# Designing an antibody Fv against a plasmid stabilization protein

The target was a plasmid stabilization protein from Pseudomonadota, possibly one domain of it. Its site was a helical surface combining acidic, hydrophobic and basic side chains.

Target sequence: MRLVQWSNDALDDLEKQIVHIAMDNATAARQVAKRIRETGDALKEFATGRPGRVSGTYEKSVNRLPYIIVYALNDGDTVLTILRVVHTARNWPEDDWPER

Starting Fv: VH: QVQLLESGGKLVKPGGSLRLSCAASGFNFLFYIMIWIRQAPGKGLEWISYIWSRTGASIYADSLMGRFTISRDNAKNSLYLQMNSLRTEDTAVYYCARRLPDLFSPYTDDTSKIHWGQGTLVTVSS VL: DIVMTQSPLSLPVTPGEPASISCRSSQSLVDSDGDNMLEWYLQKPGQSPQLLIYLASNRFSGVPDRFSGSGSGTDFTLKISRVEAEDAGVYYCMQSYELKYTFGGGTKVEIK

The two are predicted to dock like this:
């Protein structure tokens, strides 16, 4: 198993997505947050994402939700860092990309 | 360990303004929703507002009618409540509180508990 | 907003006897996972409120086992199997189903 870390940018993204939902529906917001975190944490066993649009990154779709988790692996594949949580209909925040 | 220390409560005339502060320590402030709850003398508890940790998004009880503004300074581990157009019915002890957001499982002691400060008394009177 | 109604408003109790407090919500508090988003707090005289029960029936760490919560949907009950002197205070239910938390009006437990 590998260590999964959530970057501050990913945590900021997650809160932004969840607050957007929660203003209208707290129950839905809780479900979405749980699904996103579970999807990201599950990468500890199998990094099942596809090569990402940004070189050196991978993308994992959150099942049945319009979200993608963007992550990177260290050289030994022992640490997986979740870099961003993006909505599938939004532009990529390329100028806010965290350094590895 | 966890401390929430409210300050700024005092006697203010109707129509006046007052800013309450809450100094937080003993925990990672950036992970917590911060909350204001008040209790009028001899009355029950009333939630006023809370503010999300990273975005600063906030919500308010409808009874405030836009008179109060919650804010936070994550660099100073501080929570604020700006109260304007104060009325006699705003007389209360104001509690600062914290809660983990439902981004983690809500089924643990850590995710369900509100931790309360000691309160600061605001009196609105002629 | 979700209205929380507690009864009774006042409950005088003899030490060693049971106590029961009712809380009703204006809508179901059941989340999509089947959890009841209902908490019970005790405010002892001169103190800030303290958590007793979360998710309607789970005792918070350090709370004596004489306290128990039950109920589902819109009807909830806090029971104290044998009231002790230190149990005096005002008991509040609170819903966390919505972001806008609301409290019941409180039940004052007095030791006779």
């Amino acid at each position: 198993m590998r260590l999964v870390q959530w970057s501050n940018d990913a945590l900021d993204d997650l809160e932004k997505q969840i607050v957007h939902i929660a203003m209208d529906n707290a129950t839905a917001a809780r479900q979405v947050a749980k699904r996103i975190r579970e999807t990201g944490d599950a990468l500890k066993e199998f990094a099942t994402g596809r090569p990402g649009r940004v070189s050196g990154t991978y993308e994992k779709s959150v099942n049945r939700l319009p979200y993608i988790i963007v992550y990177a692996l260290n050289d030994g594949d022992t640490v997986l860092t979740i870099l961003r949580v993006v909505h599938t209909a939004r532009n990529w925040p390329e100028d806010d990309w965290p350094e590895r | 360990q966890v401390q929430l220390l409210e300050s700024g409560g005092k006697l203010v005339k109707p129509g006046g303004s007052l800013r309450l502060s809450c100094a937080a320590s003993g925990f990672n402030f950036l992970f917590y929703i911060m909350i204001w709850i008040r209790q009028a003398p001899g009355k029950g508890l009333e939630w006023i507002s809370y503010i999300w940790s990273r975005t600063g998004a906030s919500i308010y009880a409808d009874s405030l009618m836009g008179r109060f503004t919650i804010s936070r300074d994550n660099a100073k581990n501080s929570l604020y409540l700006q109260m304007n157009s104060l009325r006699t019915e705003d007389t209360a002890v104001y509690y600062c509180a914290r809660r983990l957001p439902d981004l983690f499982s809500p089924y643990t002691d850590d995710t369900s508990k509100i931790h309360w400060g000691q309160g600061t008394l605001v009196t609105v009177s002629s | 907003d979700i209205v929380m109604t507690q009864s009774p408003l006042s409950l005088p109790v003899t030490p060693g006897e049971p106590a029961s407090i009712s809380c009703r919500s204006s809508q179901s508090l059941v989340d999509s996972d089947g959890d009841n988003m209902l908490e019970w707090y005790l405010q002892k005289p001169g103190q800030s409120p303290q958590l007793l029960i979360y998710l309607a029936s789970n005792r918070f760490s350090g709370v004596p086992d004489r306290f128990s919560g039950s109920g589902s949907g819109t009807d909830f009950t806090l029971k104290i199997s044998r009231v002790e002197a230190e149990d005096a205070g005002v008991y509040y239910c609170m819903q966390s189903y919505e972001l806008k938390y609301t409290f019941g009006g409180g039940t004052k437990v007095e030791i006779k």

All structures and binding effects described here were computed, not measured. Heavy- and light-chain residues carry the prefixes H: and L:, target residues have none, and numbering is sequential along each chain.

Initially, CDR-H2 lay along Leu11 to Met23, CDR-H3 touched Leu14 and Ile18, and the light chain covered Ala22 to Lys34. Each step was compared with the baseline, the best design up to that point.

## The heavy chain and the hydrophobic surface

Step 1, H:Arg54Gly + H:Ile59Lys + H:Leu103Val, sharply decreased predicted affinity. H:Arg54 had formed a salt bridge with Asp12, H:Ile59 had rested against Met23, and H:Leu103 had reached Leu14 and Ile18. The variant could not be placed reliably, so its contacts were unknown. Deleting a charge partner, putting a charge beside methionine and shortening a hydrophobic side chain could each have contributed.

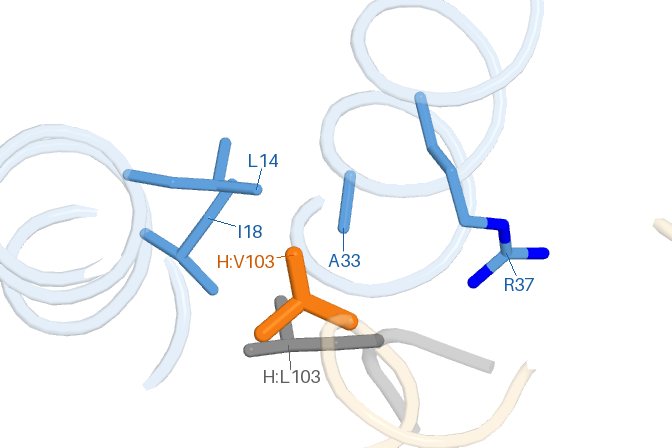
H:Leu103Val near Leu14, Ile18, Ala33 and Arg37, with the old side chain in gray, the new one in orange and target residues in blue. In every panel, a dashed line is a polar contact in that particular model; the text follows the consensus of the predictions, so the two can differ.

Step 2, H:Leu103Phe + H:Ser105Ala, was predicted to be beneficial and became the baseline. Where leucine had touched Leu14 and Ile18, phenylalanine lay against Ile18 and Ala33. Position 105, also in CDR-H3, made no persistent contact before or after. The larger ring plausibly spanned this nonpolar surface better, although the substitutions were not tested separately.

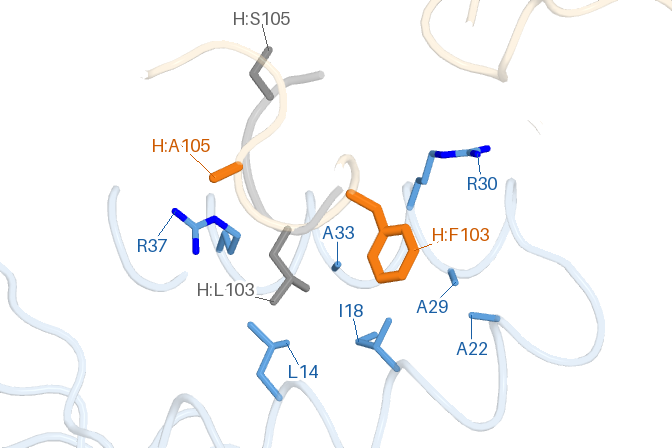
H:Leu103Phe + H:Ser105Ala with Leu14, Ile18, Ala33 and neighboring target residues.

Step 3, H:Ile59Phe + H:Phe103Asp, ranked far worse and gave no dependable model of the complex. Aspartate replaced the ring beside Ile18 and Ala33, where a carboxylate would probably lose water without finding a partner. The bulkier residue at H:59 may also have fitted poorly against Met23.

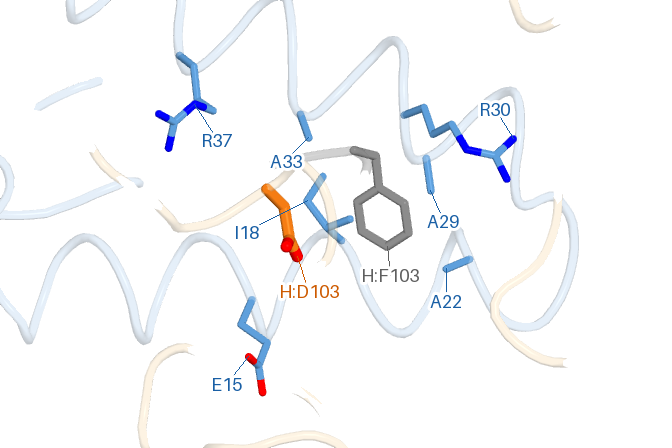
H:Phe103Asp laid onto the earlier design's pose, near Ile18, Ala33 and Arg37.

## The light-chain loops and CDR-H2

Step 4, L:Ser32Phe + L:Asp33Glu + L:Tyr97Val, was predicted to be neutral and was not kept. In CDR-L1, phenylalanine traded serine's hydrogen bond to Gln31 for packing against Arg30, Gln31 and Lys34, while glutamate preserved the salt bridge to Lys34. In CDR-L3, valine lost tyrosine's hydrogen bond to Thr27 but still bonded to Arg30 through its backbone. Gains and losses may have canceled.

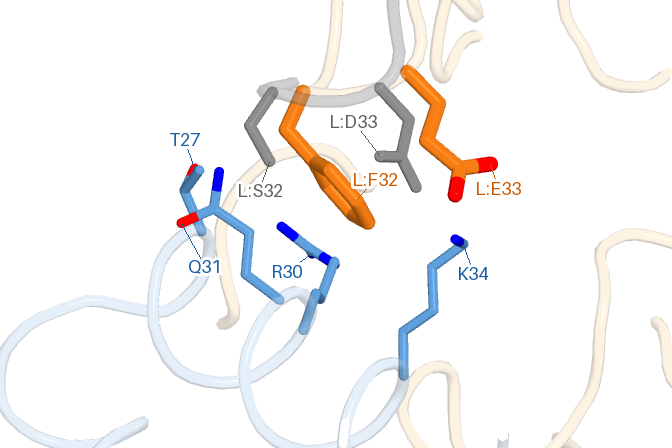
L:Ser32Phe + L:Asp33Glu beside Thr27, Arg30, Gln31 and Lys34.

Step 5, H:Trp52Ser + H:Phe104Leu, was computed to be strongly unfavorable, and its binding orientation was uncertain. H:Trp52 had covered Glu15 and Val19, whereas H:Phe104 in CDR-H3 had only grazed Arg37. Serine cannot replace an indole's broad surface, making H:52 the likelier cause, though not a proven one.

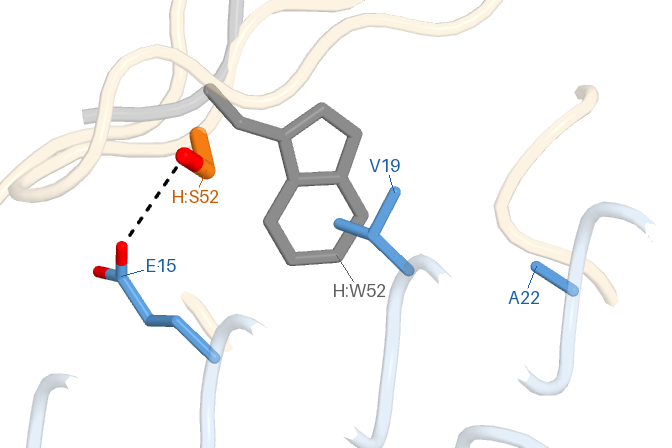
H:Trp52Ser near Glu15, Val19 and Ala22.

Step 6, H:Phe31Met + L:Glu98Gly + L:Leu99Asn, increased predicted affinity, and all three were carried forward. L:Leu99 had made nonpolar contact with Ala22, Met23 and Ala26; asparagine instead hydrogen-bonded to the backbone of Ala22 and Met23. A small amide is well suited to such exposed backbone groups. L:Gly98 brushed Ala26 and Arg30, which glutamate had not, while methionine in CDR-H1 loosened the contact with Leu11. The backbone of H:Phe103 also gained a hydrogen bond to Arg37. The new polar bonds offered a plausible explanation, but no single substitution could be credited.

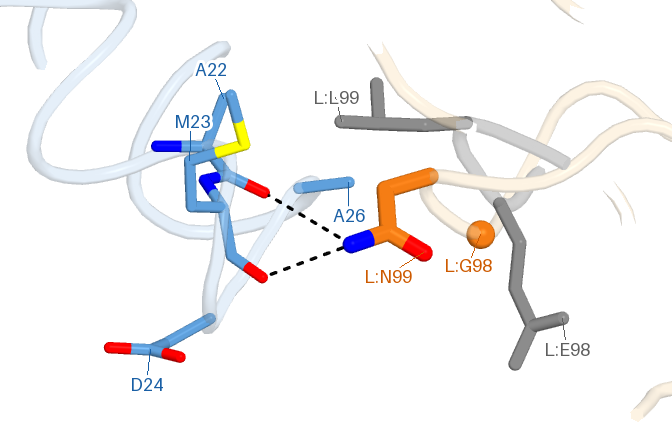
L:Leu99Asn + L:Glu98Gly beside Ala22, Met23, Asp24 and Ala26.

With step 7, H:Trp52Gly + H:Ser53Tyr, the Fv was expected to be a much weaker binder, and no trustworthy pose emerged. Glycine removed the ring over Glu15 and Val19, and tyrosine replaced a small hydroxyl that had bonded to Glu15. As in step 5, lost tryptophan packing was a reasonable suspect, here possibly compounded by crowding.

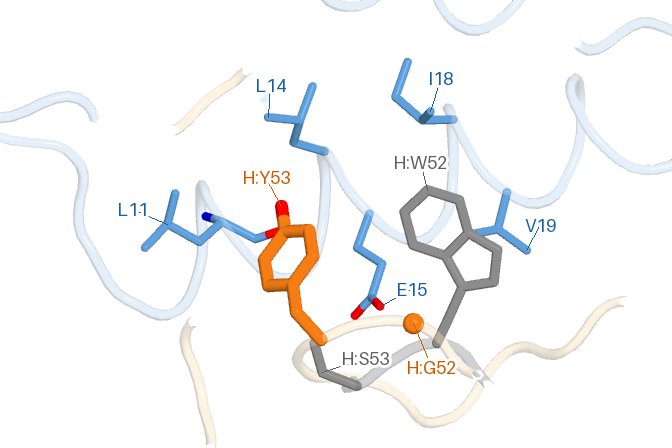
H:Ser53Tyr + H:Trp52Gly near Glu15, Ile18 and Val19.

## The periphery and the charged patches

Step 8, H:Lys113Tyr + L:Phe60Ala, left predicted affinity essentially unchanged, and the baseline stood. Neither position, in CDR-H3 and CDR-L2 respectively, engaged the target consistently with either side chain, which fitted the neutral result.

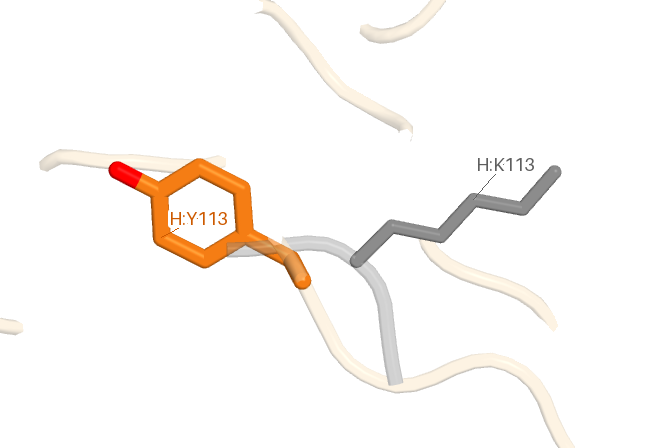
H:Lys113Tyr, with no target residue close enough to be drawn.

Step 9, L:Asp31Phe + L:Ser96Asn, was predicted to be deleterious. Phenylalanine lay against Thr27 and Arg30 but could not reproduce aspartate's salt bridge to Arg30. The backbone hydrogen bonds from L:96 and L:Tyr97 to that arginine also disappeared. Added packing apparently did not compensate for dismantling the polar network around its guanidinium group.

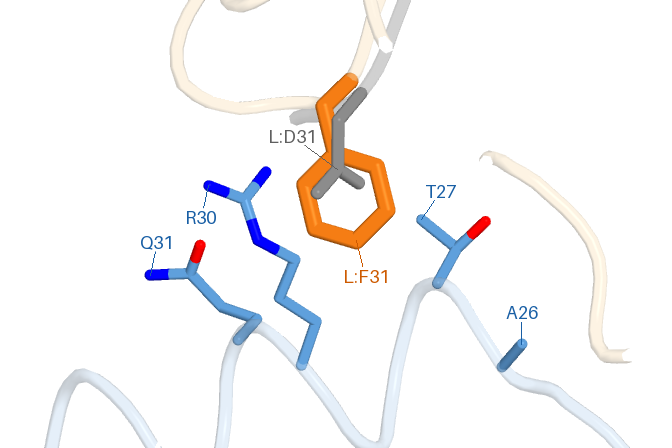
L:Asp31Phe near Ala26, Thr27, Arg30 and Gln31.

Step 10, H:Phe103Asn + L:Tyr97Ser + L:Leu99's replacement changed again as L:Asn99Arg, also ranked worse. H:Phe103 had by then been touching Trp6, Leu14, Ala33 and Arg37; asparagine retained only Leu14 and lost the backbone bond to Arg37. L:Ser97 gave up the bond to Thr27. L:Arg99 lay against Ala22 and Met23 but hydrogen-bonded only to the latter's backbone. The shrunken footprint at H:103 was consistent with a preference for a large hydrophobic residue, though the light-chain losses may have mattered too.

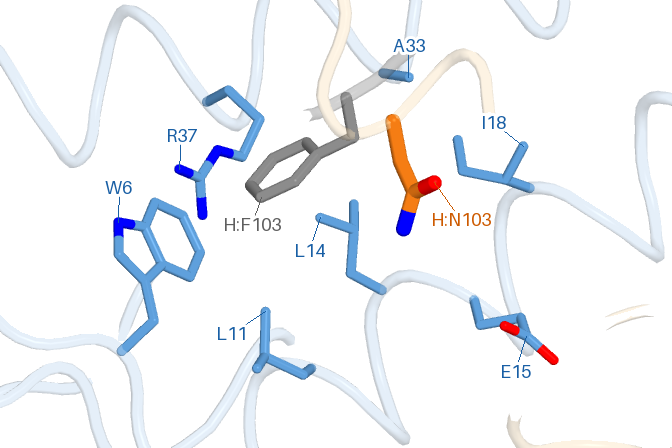
H:Phe103Asn among Trp6, Leu14, Ile18, Ala33 and Arg37.

For step 11, H:Arg54Phe + H:Thr55Leu, predicted affinity decreased steeply and the complex could not be modeled with confidence. H:Arg54 had bonded to Asn8 and paired with Asp12, while H:Thr55 had bonded to Glu15 through both hydroxyl and backbone. Nonpolar side chains probably left this acidic patch short of partners.

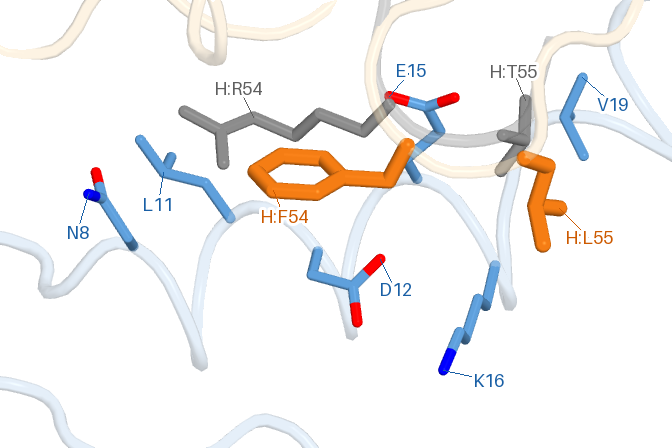
H:Arg54Phe + H:Thr55Leu near Asn8, Asp12, Glu15 and Lys16.

Step 12, L:Asp31Ile + L:Asp33Arg, was computed to be highly unfavorable. Both salt bridges vanished: isoleucine merely touched Arg30, and arginine no longer engaged Lys34. L:Met37 also lost Arg30, and H:Phe103 shifted from Trp6 and Arg37 toward Ile18. Since glutamate had been tolerated at L:33 in step 4, negative charge seemed more important there than exact length.

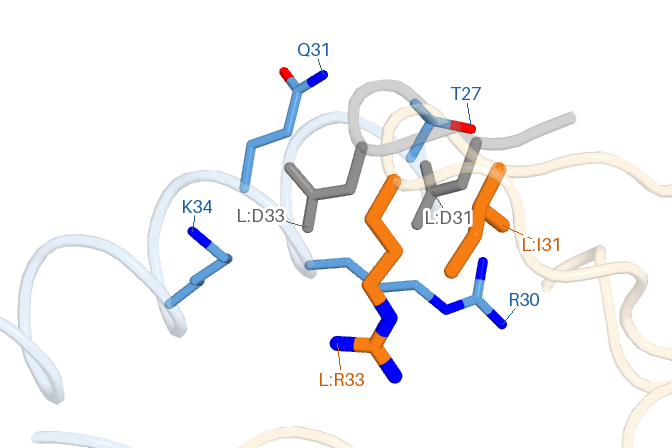
L:Asp31Ile + L:Asp33Arg beside Thr27, Arg30, Gln31 and Lys34.

## CDR-H3 and its CDR-H2 neighbors

Step 13, H:Pro101Ser + H:Lys113Tyr, ranked better and became the baseline. Neither CDR-H3 position held a lasting target contact before or after. Elsewhere, H:Trp52 extended onto Ala22 and Met23, H:Ser53 bonded to Glu15 through its backbone instead of its side chain, H:Arg54 stopped packing against Glu15, and H:Phe103 left Trp6. H:Lys113Tyr had been part of neutral step 8, hinting that removing proline let the loop settle differently. Direct contacts did not explain the gain, however, and H:Pro101Ser was never tested alone.

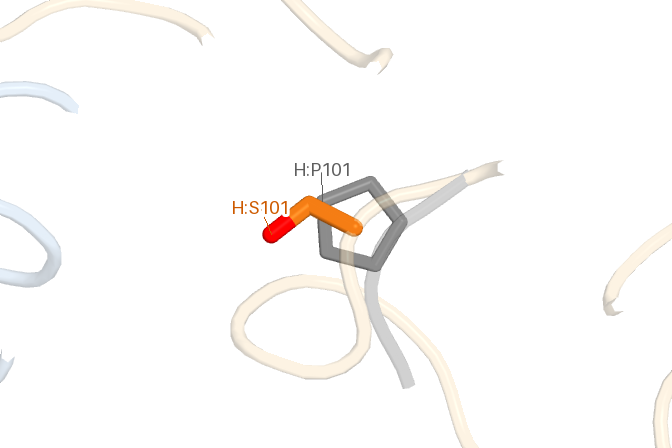
H:Pro101Ser, with no target residue near enough to appear.

Step 14, H:Ala57Tyr + H:Tyr107Asp, produced what was expected to be a weaker binder. Tyrosine kept alanine's contact with Val19 and added Met23, but H:Trp52 and H:Ile59 both lost Met23. H:Trp52 picked up Ile18, and H:Ser53 reverted to its side-chain bond with Glu15. The new ring may have displaced its neighbors. Position 107 stayed off the target, though an indirect effect of its new charge remained possible.

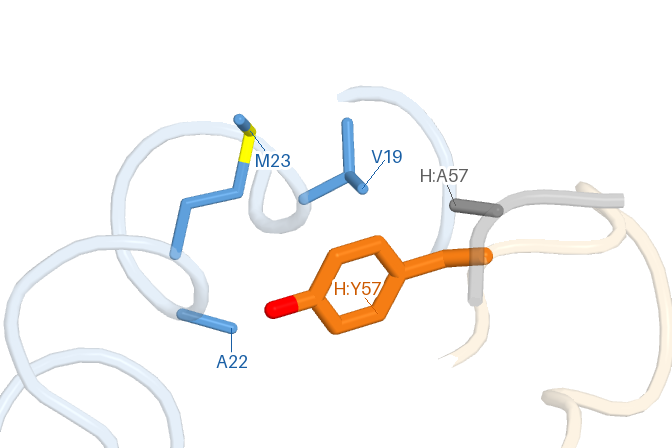
H:Ala57Tyr beside Val19, Ala22 and Met23.

Step 15, H:Thr55Val + H:Asp102Ser + H:Tyr107Phe, decreased predicted affinity. Valine, shaped like threonine, preserved the packing against Glu15 and Lys16 and the backbone bond, but lacked the hydroxyl for Glu15. H:Ser102 still touched Arg30 but lost the backbone bond to Arg37, and H:Phe103 withdrew from Val19 and Ala22. New contacts from H:Phe107 to Trp6, Leu11 and Arg37, and from H:Pro106 to Arg37, apparently did not offset these losses.

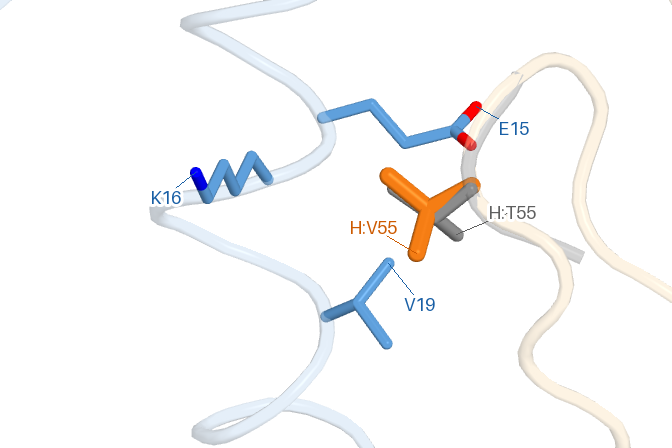
H:Thr55Val near Glu15, Lys16 and Val19.

Step 16, H:Ser53Phe + H:Asp102Asn, was predicted to be strongly deleterious. Phenylalanine pressed against Glu15 without serine's backbone bond, and asparagine only skimmed Arg30 and Arg37, losing the bond to the latter. H:Trp52 moved from Ala22 and Met23 toward Ile18, and H:Arg54 lost its bond to the Asn8 backbone. Bulk at H:53 probably disturbed CDR-H2, while neutralizing H:102 may have reduced attraction to the nearby arginines.

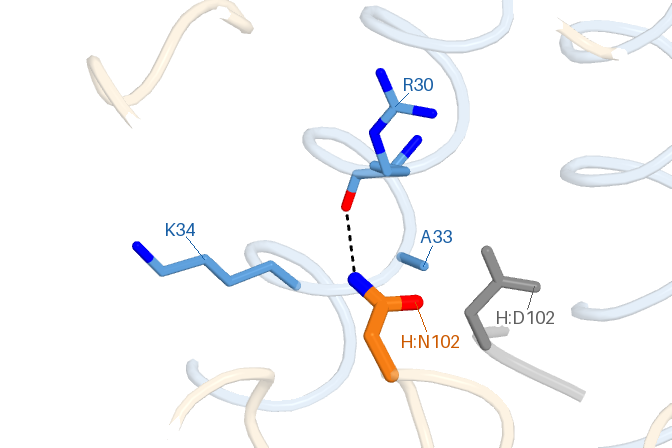
H:Asp102Asn near Arg30, Ala33 and Lys34.

## The whole interface

The best design came from step 13 and ranked far better than the start, with a confidently modeled interface. It combined H:Phe31Met + H:Pro101Ser + H:Leu103Phe + H:Ser105Ala + H:Lys113Tyr + L:Glu98Gly + L:Leu99Asn.

Final Fv: VH: QVQLLESGGKLVKPGGSLRLSCAASGFNFLMYIMIWIRQAPGKGLEWISYIWSRTGASIYADSLMGRFTISRDNAKNSLYLQMNSLRTEDTAVYYCARRLSDFFAPYTDDTSYIHWGQGTLVTVSS VL: DIVMTQSPLSLPVTPGEPASISCRSSQSLVDSDGDNMLEWYLQKPGQSPQLLIYLASNRFSGVPDRFSGSGSGTDFTLKISRVEAEDAGVYYCMQSYGNKYTFGGGTKVEIK

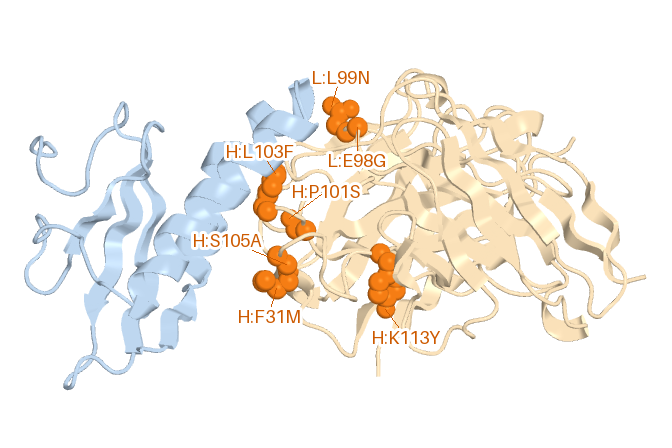
The final complex, with the target in pale blue, the binder in pale orange and side chains that differ from the start as orange spheres.

Because every step changed several residues, the preferences at individual positions were inferences. On the hydrophobic surface, the predictions favored large aromatics: H:Trp52 over Val19, Ala22 and Met23, and H:Phe103 against Ile18, Val19, Ala22 and Ala33. H:Phe104 covered Leu11 and Leu14 in the final model, with compact H:Ala57 and aliphatic H:Ile59 completing the packing.

Around this surface, they favored matched polar groups. The acidic patch at Asp12 and Glu15 suited arginine at H:54, a small serine at H:53 and threonine's hydroxyl at H:55. The backbone of Ala22 and Met23 suited asparagine at L:99. The basic patch of Arg30, Lys34 and Arg37 suited acidic residues at L:33, H:102 and L:31, although the L:31 salt bridge was absent from the final model.

The predictions argued against shrinking H:Trp52, placing small or polar residues at H:103, crowding H:53 or H:57, putting positive charge opposite Lys34, and exchanging the salt bridges or the hydrogen bonds to Glu15 for nonpolar bulk.